Designing a minibinder against a putative Bacillota DNA recombinase

Target sequence, which may be one domain of the protein: MKYVPESDFEYAFVTMMNKLIFGHAVVLKPLLVSLRRMSSDDTLESIQAIDKKLEENVEQRNVLVGLMTKKYLEPAVYNKSNNELLQEAERLRRQKESITRFLNNDFQNLSEVSALLQYATKASMLEGFDGELFARFVERVLVYSRAEIGFELKCGITLKERLVG

Starting binder, 69 residues in three helices: MSREDVREAYREIRREAERIEGSSPAAYIALGDRLWELVERAHREGGISYRWLRAAQNEIDEEFERAAQ

The two are predicted to dock like this:
Amino acid sequence: MKYVPESDFEYAFVTMMNKLIFGHAVVLKPLLVSLRRMSSDDTLESIQAIDKKLEENVEQRNVLVGLMTKKYLEPAVYNKSNNELLQEAERLRRQKESITRFLNNDFQNLSEVSALLQYATKASMLEGFDGELFARFVERVLVYSRAEIGFELKCGITLKERLVG
Amino acid sequence: MSREDVREAYREIRREAERIEGSSPAAYIALGDRLWELVERAHREGGISYRWLRAAQNEIDEEFERAAQ
Repeated sequence: MKYVPESDFEYAFVTMMNKLIFGHAVVLKPLLVSLRRMSSDDTLESIQAIDKKLEENVEQRNVLVGLMTKKYLEPAVYNKSNNELLQEAERLRRQKESITRFLNNDFQNLSEVSALLQYATKASMLEGFDGELFARFVERVLVYSRAEIGFELKCGITLKERLVG
Repeated sequence: MSREDVREAYREIRREAERIEGSSPAAYIALGDRLWELVERAHREGGISYRWLRAAQNEIDEEFERAAQ
């Protein structure tokens, strides 16, 4: 287990919950509506579309490498185009990871998403760690590094929080 | 970030939420990232209390709800 001080963990939980409370109307409510409307097949289609774009991105980068190897491109043109493609690939990977976490975390229990929304709609912002609240909504804590943890919620959403500012 | 800057940034997020109505879950997660960054910047960097943020949010949410009726 990585070394995460208890106070850093507690602060991260409070921060995560306050963000959820703050985002109840703008994020949680429309997210719930969107999830109820969207089938798992639609989500898989989104992942497949992203995979196709990533494959095209790799093909484009391979073409640039080939042209550079044959000295048909100026290094500055290669660097610019390649950097743009790498940035696009990273954005696409992050999108895929987010969608995949929804599928892998199994949104079958939409009642837990609804319960979280109902709590967040009425809640005051937390001023400190609340162990009962943690137990109510958090399934487990994932430690990615000394600087980053994830709260896997019972509703299936995993939220990352930074531990060092 | 001033309190007025926070209000205007939140209004822009609310306008974006209206623009993306009916979008995929991924769109709302992306909007959430913007919202959560605003909250973190206002509170952690700007020293603005969560209580103030919640009150300002409630006032602005009421503005948008009235305009929608």

The site is mostly helical. It runs along the target from Asn18 to Met38, with Met125 and Leu159 alongside. In the starting binder, Tyr10, Leu35, Val39 and Leu53 gather around target Phe22, while Trp36 lies against target Lys19. Structures and outcomes here all come from computation, with no assay behind them.

The first design makes two replacements in helix 3, Tyr50Val and Arg54Glu. Think of the pair as neutral for predicted binding. Val50 keeps the tyrosine's contact with target Met125 but no longer reaches Asn18. Glu54 rests on target Phe22, giving up the arginine's hydrogen bonds to His24 and the Ile21 backbone. Those bonds appear dispensable here, and the starting binder remains the best design so far.

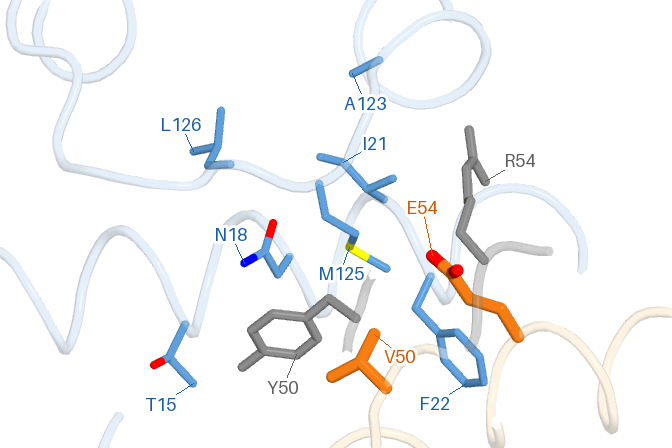
Tyr50Val and Arg54Glu near target Asn18, Phe22 and Met125, with old side chains in gray, new ones in orange and target residues in blue. Here and below, any dashes link polar atoms that lie close in one sampled model; some don't hold up in repeat predictions, and the text doesn't count them.

The binder bearing Tyr50His and Arg54Trp is predicted to hold the target less well than the starting one. His50 leaves target Asn18 and Met125 for Thr15, and Trp54 trades hydrogen bonding for packing against target Ile21, Phe22 and Met125. The added ring evidently does not make up for what is lost, though either replacement could be responsible.

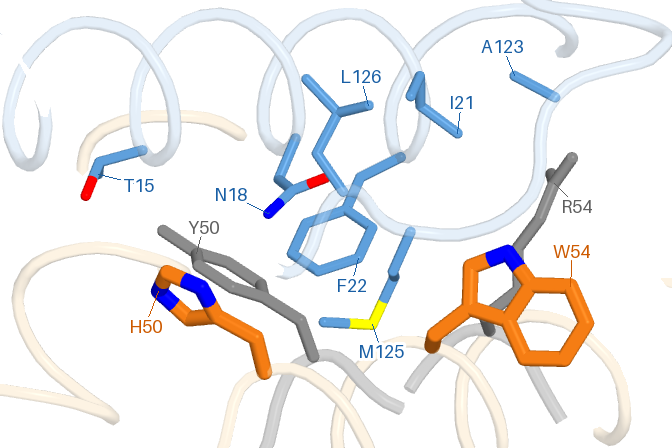
Tyr50His and Arg54Trp beside target Thr15, Ile21, Phe22 and Met125.

If Glu21Gln and Tyr28Leu are made, the binder is expected to bind far better. Loop residue Glu21 has no steady contact, whereas Gln21 lies on target Pro30. In helix 2, Leu28 keeps the tyrosine's contact with Pro30 and exchanges target Ser34 for Leu31. The binder also shifts, bringing its Ile13 and Ala17 onto target Val26. A smaller aliphatic side chain and an uncharged loop residue may together let it settle onto this nonpolar stretch. Both replacements are carried forward.

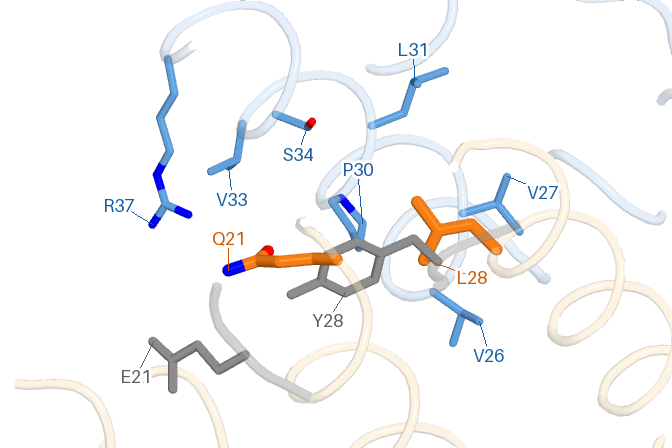
Glu21Gln and Tyr28Leu with target Pro30, Leu31 and Ser34.

For predicted binding, Trp36Asp with Tyr50Trp is harmful. In the best design so far, Trp36 in helix 2 spans target Asn18, Lys19, Phe22 and Met125, but Asp36 reaches only Lys19. Trp50 keeps target Met125 and swaps Phe22 for Thr15 and Asn18, and the binder moves. A short, charged side chain probably covers too little of the surface left by the ring at 36, even with a lysine nearby.

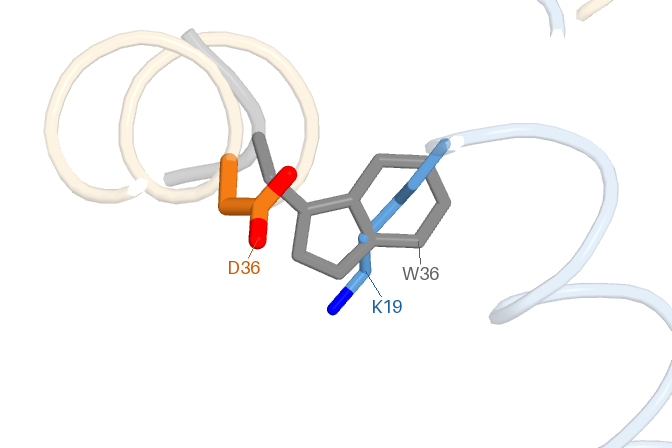
Trp36Asp beside target Lys19, with the old binder laid onto the new pose.

The variant with Gln21Met and Arg54Glu has far lower predicted affinity than the best design so far. Met21 still meets target Pro30, while Glu54 touches Met125 in place of the arginine's contact with Phe22 and bond to the Ala123 backbone. The pose changes, pulling binder Ile13, Leu28 and Ile29 off target Val26, Leu31 and Leu159, respectively. Since Glu54 is tolerated in the first design, the cause may be the methionine or the different setting.

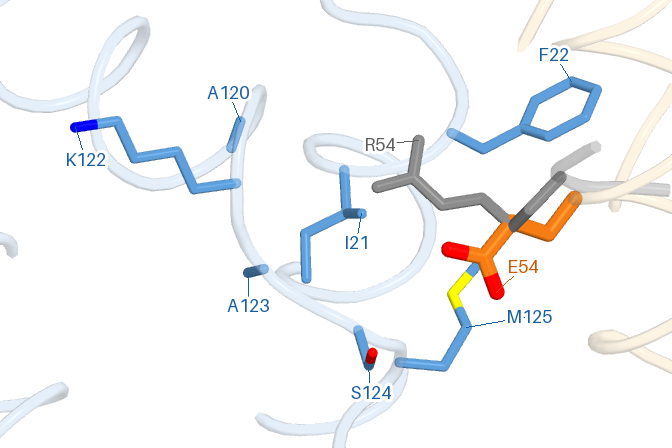
Arg54Glu near target Phe22, Ala123 and Met125.

Think of Glu40Gln, in helix 2, as an upgrade to predicted binding. Glu40 forms salt bridges with target Lys19 and Arg162 in the starting binder, but has no steady partner in the best design so far. Gln40 has none either, so contacts do not explain the gain from removing this charge. The replacement is kept.

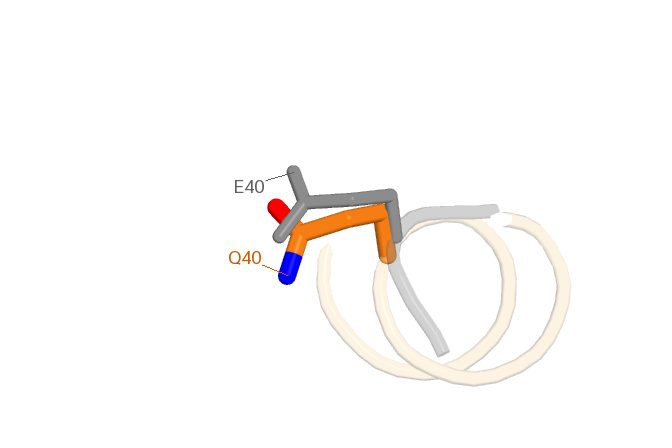
Glu40Gln, with no target residue close enough to be drawn.

The binder bearing Arg54Phe and Asp61Asn is modelled to bind about as well as the best design so far. Arg54 here hydrogen bonds to the target backbone at Ile21, Ala120, Thr121 and Ala123. Phe54 instead lies against target Ile21, Phe22 and Met125, and that packing may offset the lost bonds. Binder residue 61 only grazes target His24 and Ala25 in either form. Neither replacement is kept.

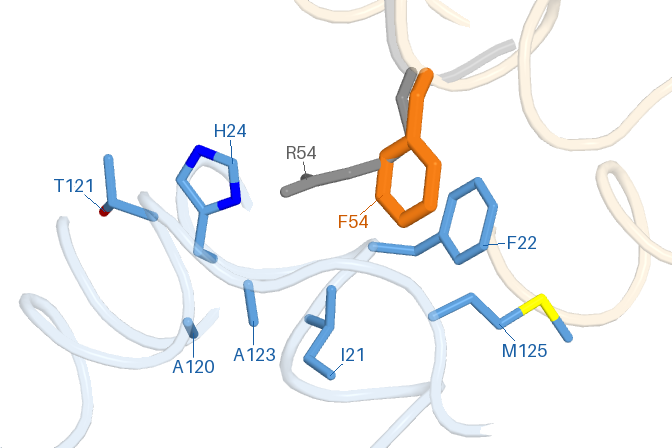
Arg54Phe among target Ile21, Phe22, Ala123 and Met125.

If Pro25Leu and Val39Tyr are made in helix 2, the binder is expected to bind better. Pro25 touches target Leu31, and Leu25 extends that contact to Ile157 on a strand. Tyr39, like the valine, rests on target Phe22. Longer hydrophobic reach at one position and an aromatic pairing at the other are both plausible reasons, and their shares cannot be separated. This becomes the best design so far.

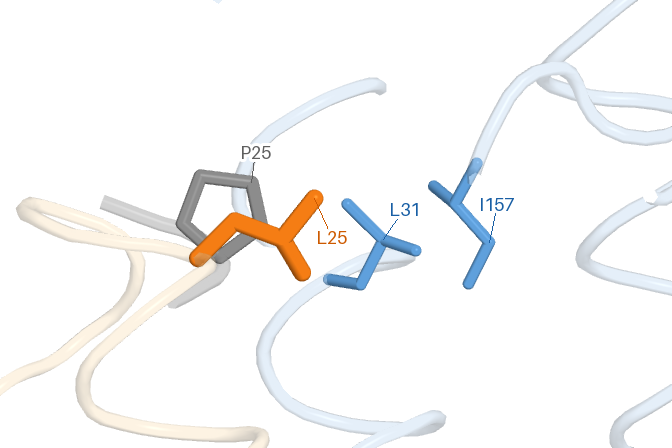
Pro25Leu with target Leu31 and Ile157.

For predicted binding, Trp36Tyr with Arg54Asn makes little difference. Tyr36 preserves the tryptophan's contacts with target Asn18, Lys19 and Phe22 and adds Thr15, so another ring seems able to do the job. Asn54 has no steady contact, again suggesting that the arginine's backbone bonds are not essential. The best design so far stands.

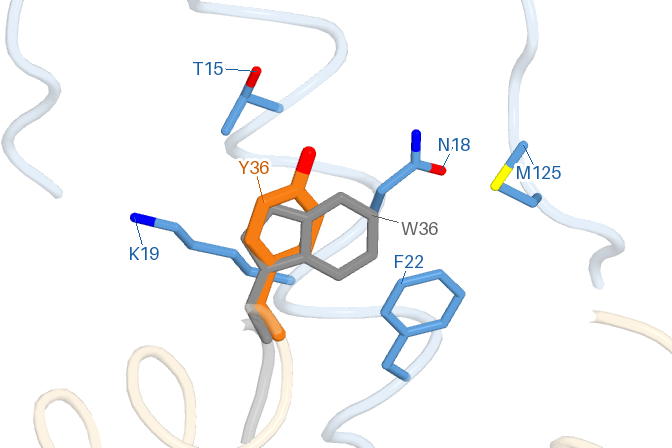
Trp36Tyr against target Thr15, Asn18, Lys19 and Phe22.

The variant with Leu35Val and Glu65Lys has predicted affinity similar to the best design so far. In helix 2, Val35 sits against target Phe22, which the leucine only brushes. Near the end of helix 3, Lys65 loses the glutamate's salt bridge to target Lys29. Either both effects are small or they cancel, and the pair is set aside.

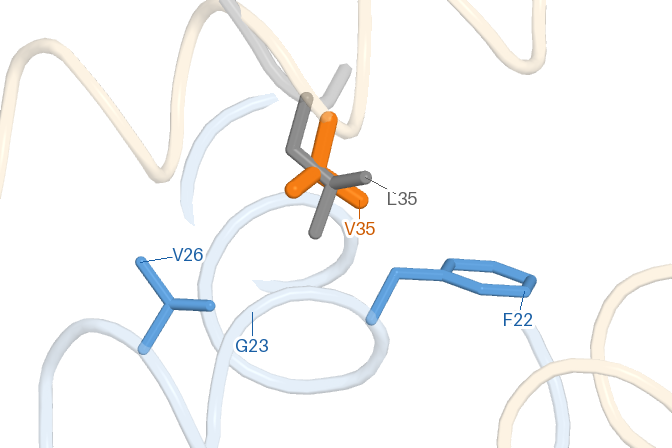
Leu35Val near target Phe22, Gly23 and Val26.

Think of Arg14Asn, in helix 1, as a neutral replacement for predicted binding. Arg14 lies on target Ala25 and Asn14 on neighbouring Val26, so this position appears to need neither length nor positive charge. The arginine stays.

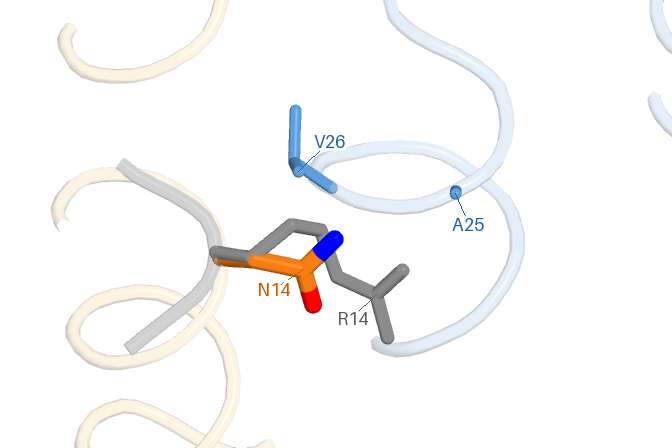
Arg14Asn beside target Ala25 and Val26.

The binder bearing Arg14Ile and Gln57Phe is predicted to hold the target far less well than the best design so far. Ile14 makes only glancing contact with target Ala25. In helix 3, Gln57 hydrogen bonds to the backbone of target Phe22, whereas Phe57 can only pack against that residue. Binder Leu35 and Leu53 also close on Phe22, but the extra hydrophobic contact apparently cannot make up for the losses.

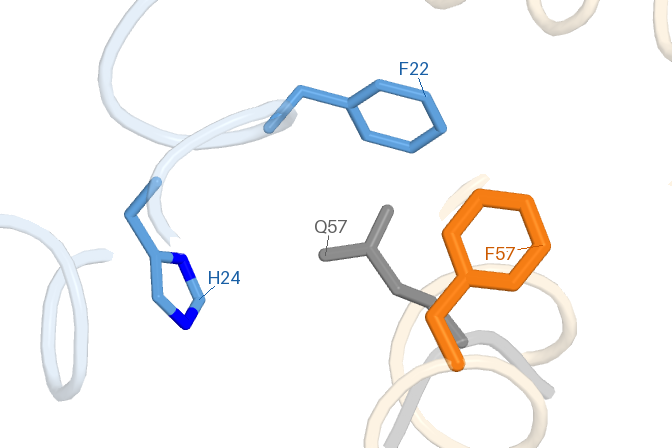
Gln57Phe next to target Phe22 and His24.

If Arg14Met and Arg54Lys are made, the binder is expected to bind about equally well. Met14 keeps the contact with target Ala25. Lys54, long and positive like arginine, retains both the packing on target Phe22 and the bonds to the Ala120, Thr121 and Ala123 backbone. Such close mimicry fits the outcome, and neither replacement is adopted.

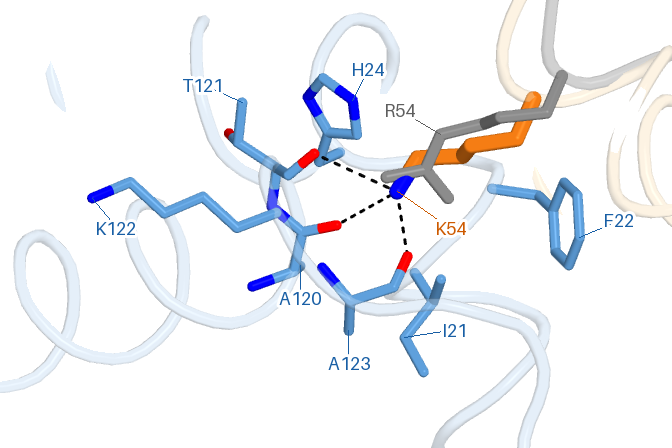
Arg54Lys with target Phe22, Ala120, Thr121 and Ala123.

For predicted binding, Trp36Phe with Tyr50Trp is of little consequence, and the best design so far is unchanged. Phe36 still covers target Asn18, Lys19 and Phe22, and Trp50 still meets Phe22 and Met125. Tolerance of Trp50 here points to Asp36 as the likelier problem in the earlier pairing, although the surrounding sequence has since changed.

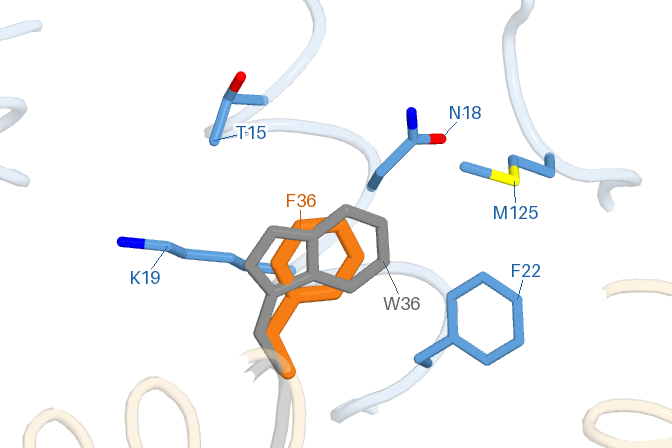
Trp36Phe against target Asn18, Lys19 and Phe22.

The variant with Leu53Phe and Arg54Val has lower predicted affinity than the best design so far. Leu53 lightly touches target Phe22, but the larger Phe53 finds no steady partner. Val54 loses the arginine's backbone bonds and hardly reaches Phe22. Because Asn54 is tolerated without those bonds, the cost may lie with Phe53 or with valine's poor fit to a helix.

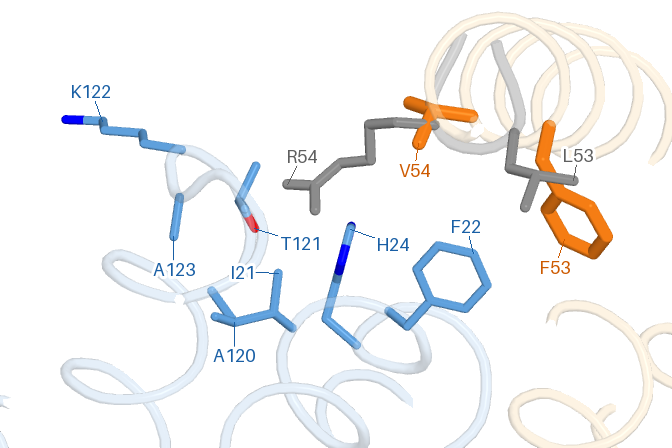
Leu53Phe and Arg54Val near target Ile21, Phe22 and Ala123.

Think of Gln57Phe alone as a downgrade to predicted binding. The ring again packs against target Phe22 in place of bonding to its backbone. Binder Arg54 also loses its bonds to target Ala120 and Ala123, and binder Arg14 leaves target Ala25. This isolates a cost at position 57, probably from removing a polar anchor. The steeper fall with Arg14Ile suggests that the isoleucine adds to it.

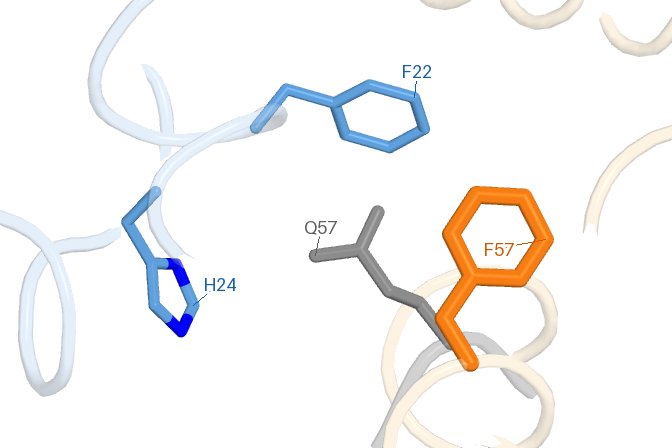
Gln57Phe with target Phe22 and His24.

The best design overall carries Glu21Gln, Pro25Leu, Tyr28Leu, Val39Tyr and Glu40Gln. It is predicted to bind far better than the starting binder, with a confidently modelled interface.

Final sequence: MSREDVREAYREIRREAERIQGSSLAALIALGDRLWELYQRAHREGGISYRWLRAAQNEIDEEFERAAQ

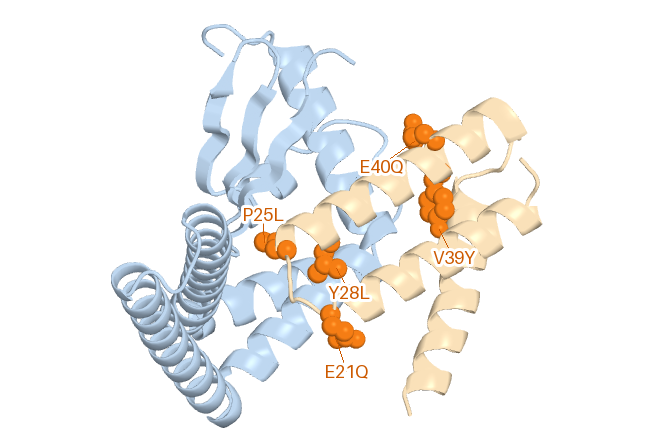
The final complex, with the target in pale blue, the binder in pale orange and side chains that differ from the start as orange spheres.

The predictions favor a binder that surrounds target Phe22 with aromatic side chains at 36, 39 and 50, with tryptophan, tyrosine or phenylalanine all serving at 36. They also favor glutamine at 57 to hydrogen bond with the Phe22 backbone. Along the nonpolar stretch formed by target Val26, Pro30, Leu31, Ile157 and Leu159, they favor aliphatic residues, notably leucines at binder positions 25 and 28, supported by Ile13, Ala17 and Ile29. Glutamine is preferred to glutamate at 40 and, together with Leu28, at 21.

Binder positions 14 and 54 accept several kinds of side chain, although arginine or lysine at 54 preserves the bonds to the target backbone around Ala123. The predictions argue most directly against phenylalanine at 57, and probably against aspartate at 36. Met21 with Glu54, His50 with Trp54, and Phe53 with Val54 are disfavored as pairs.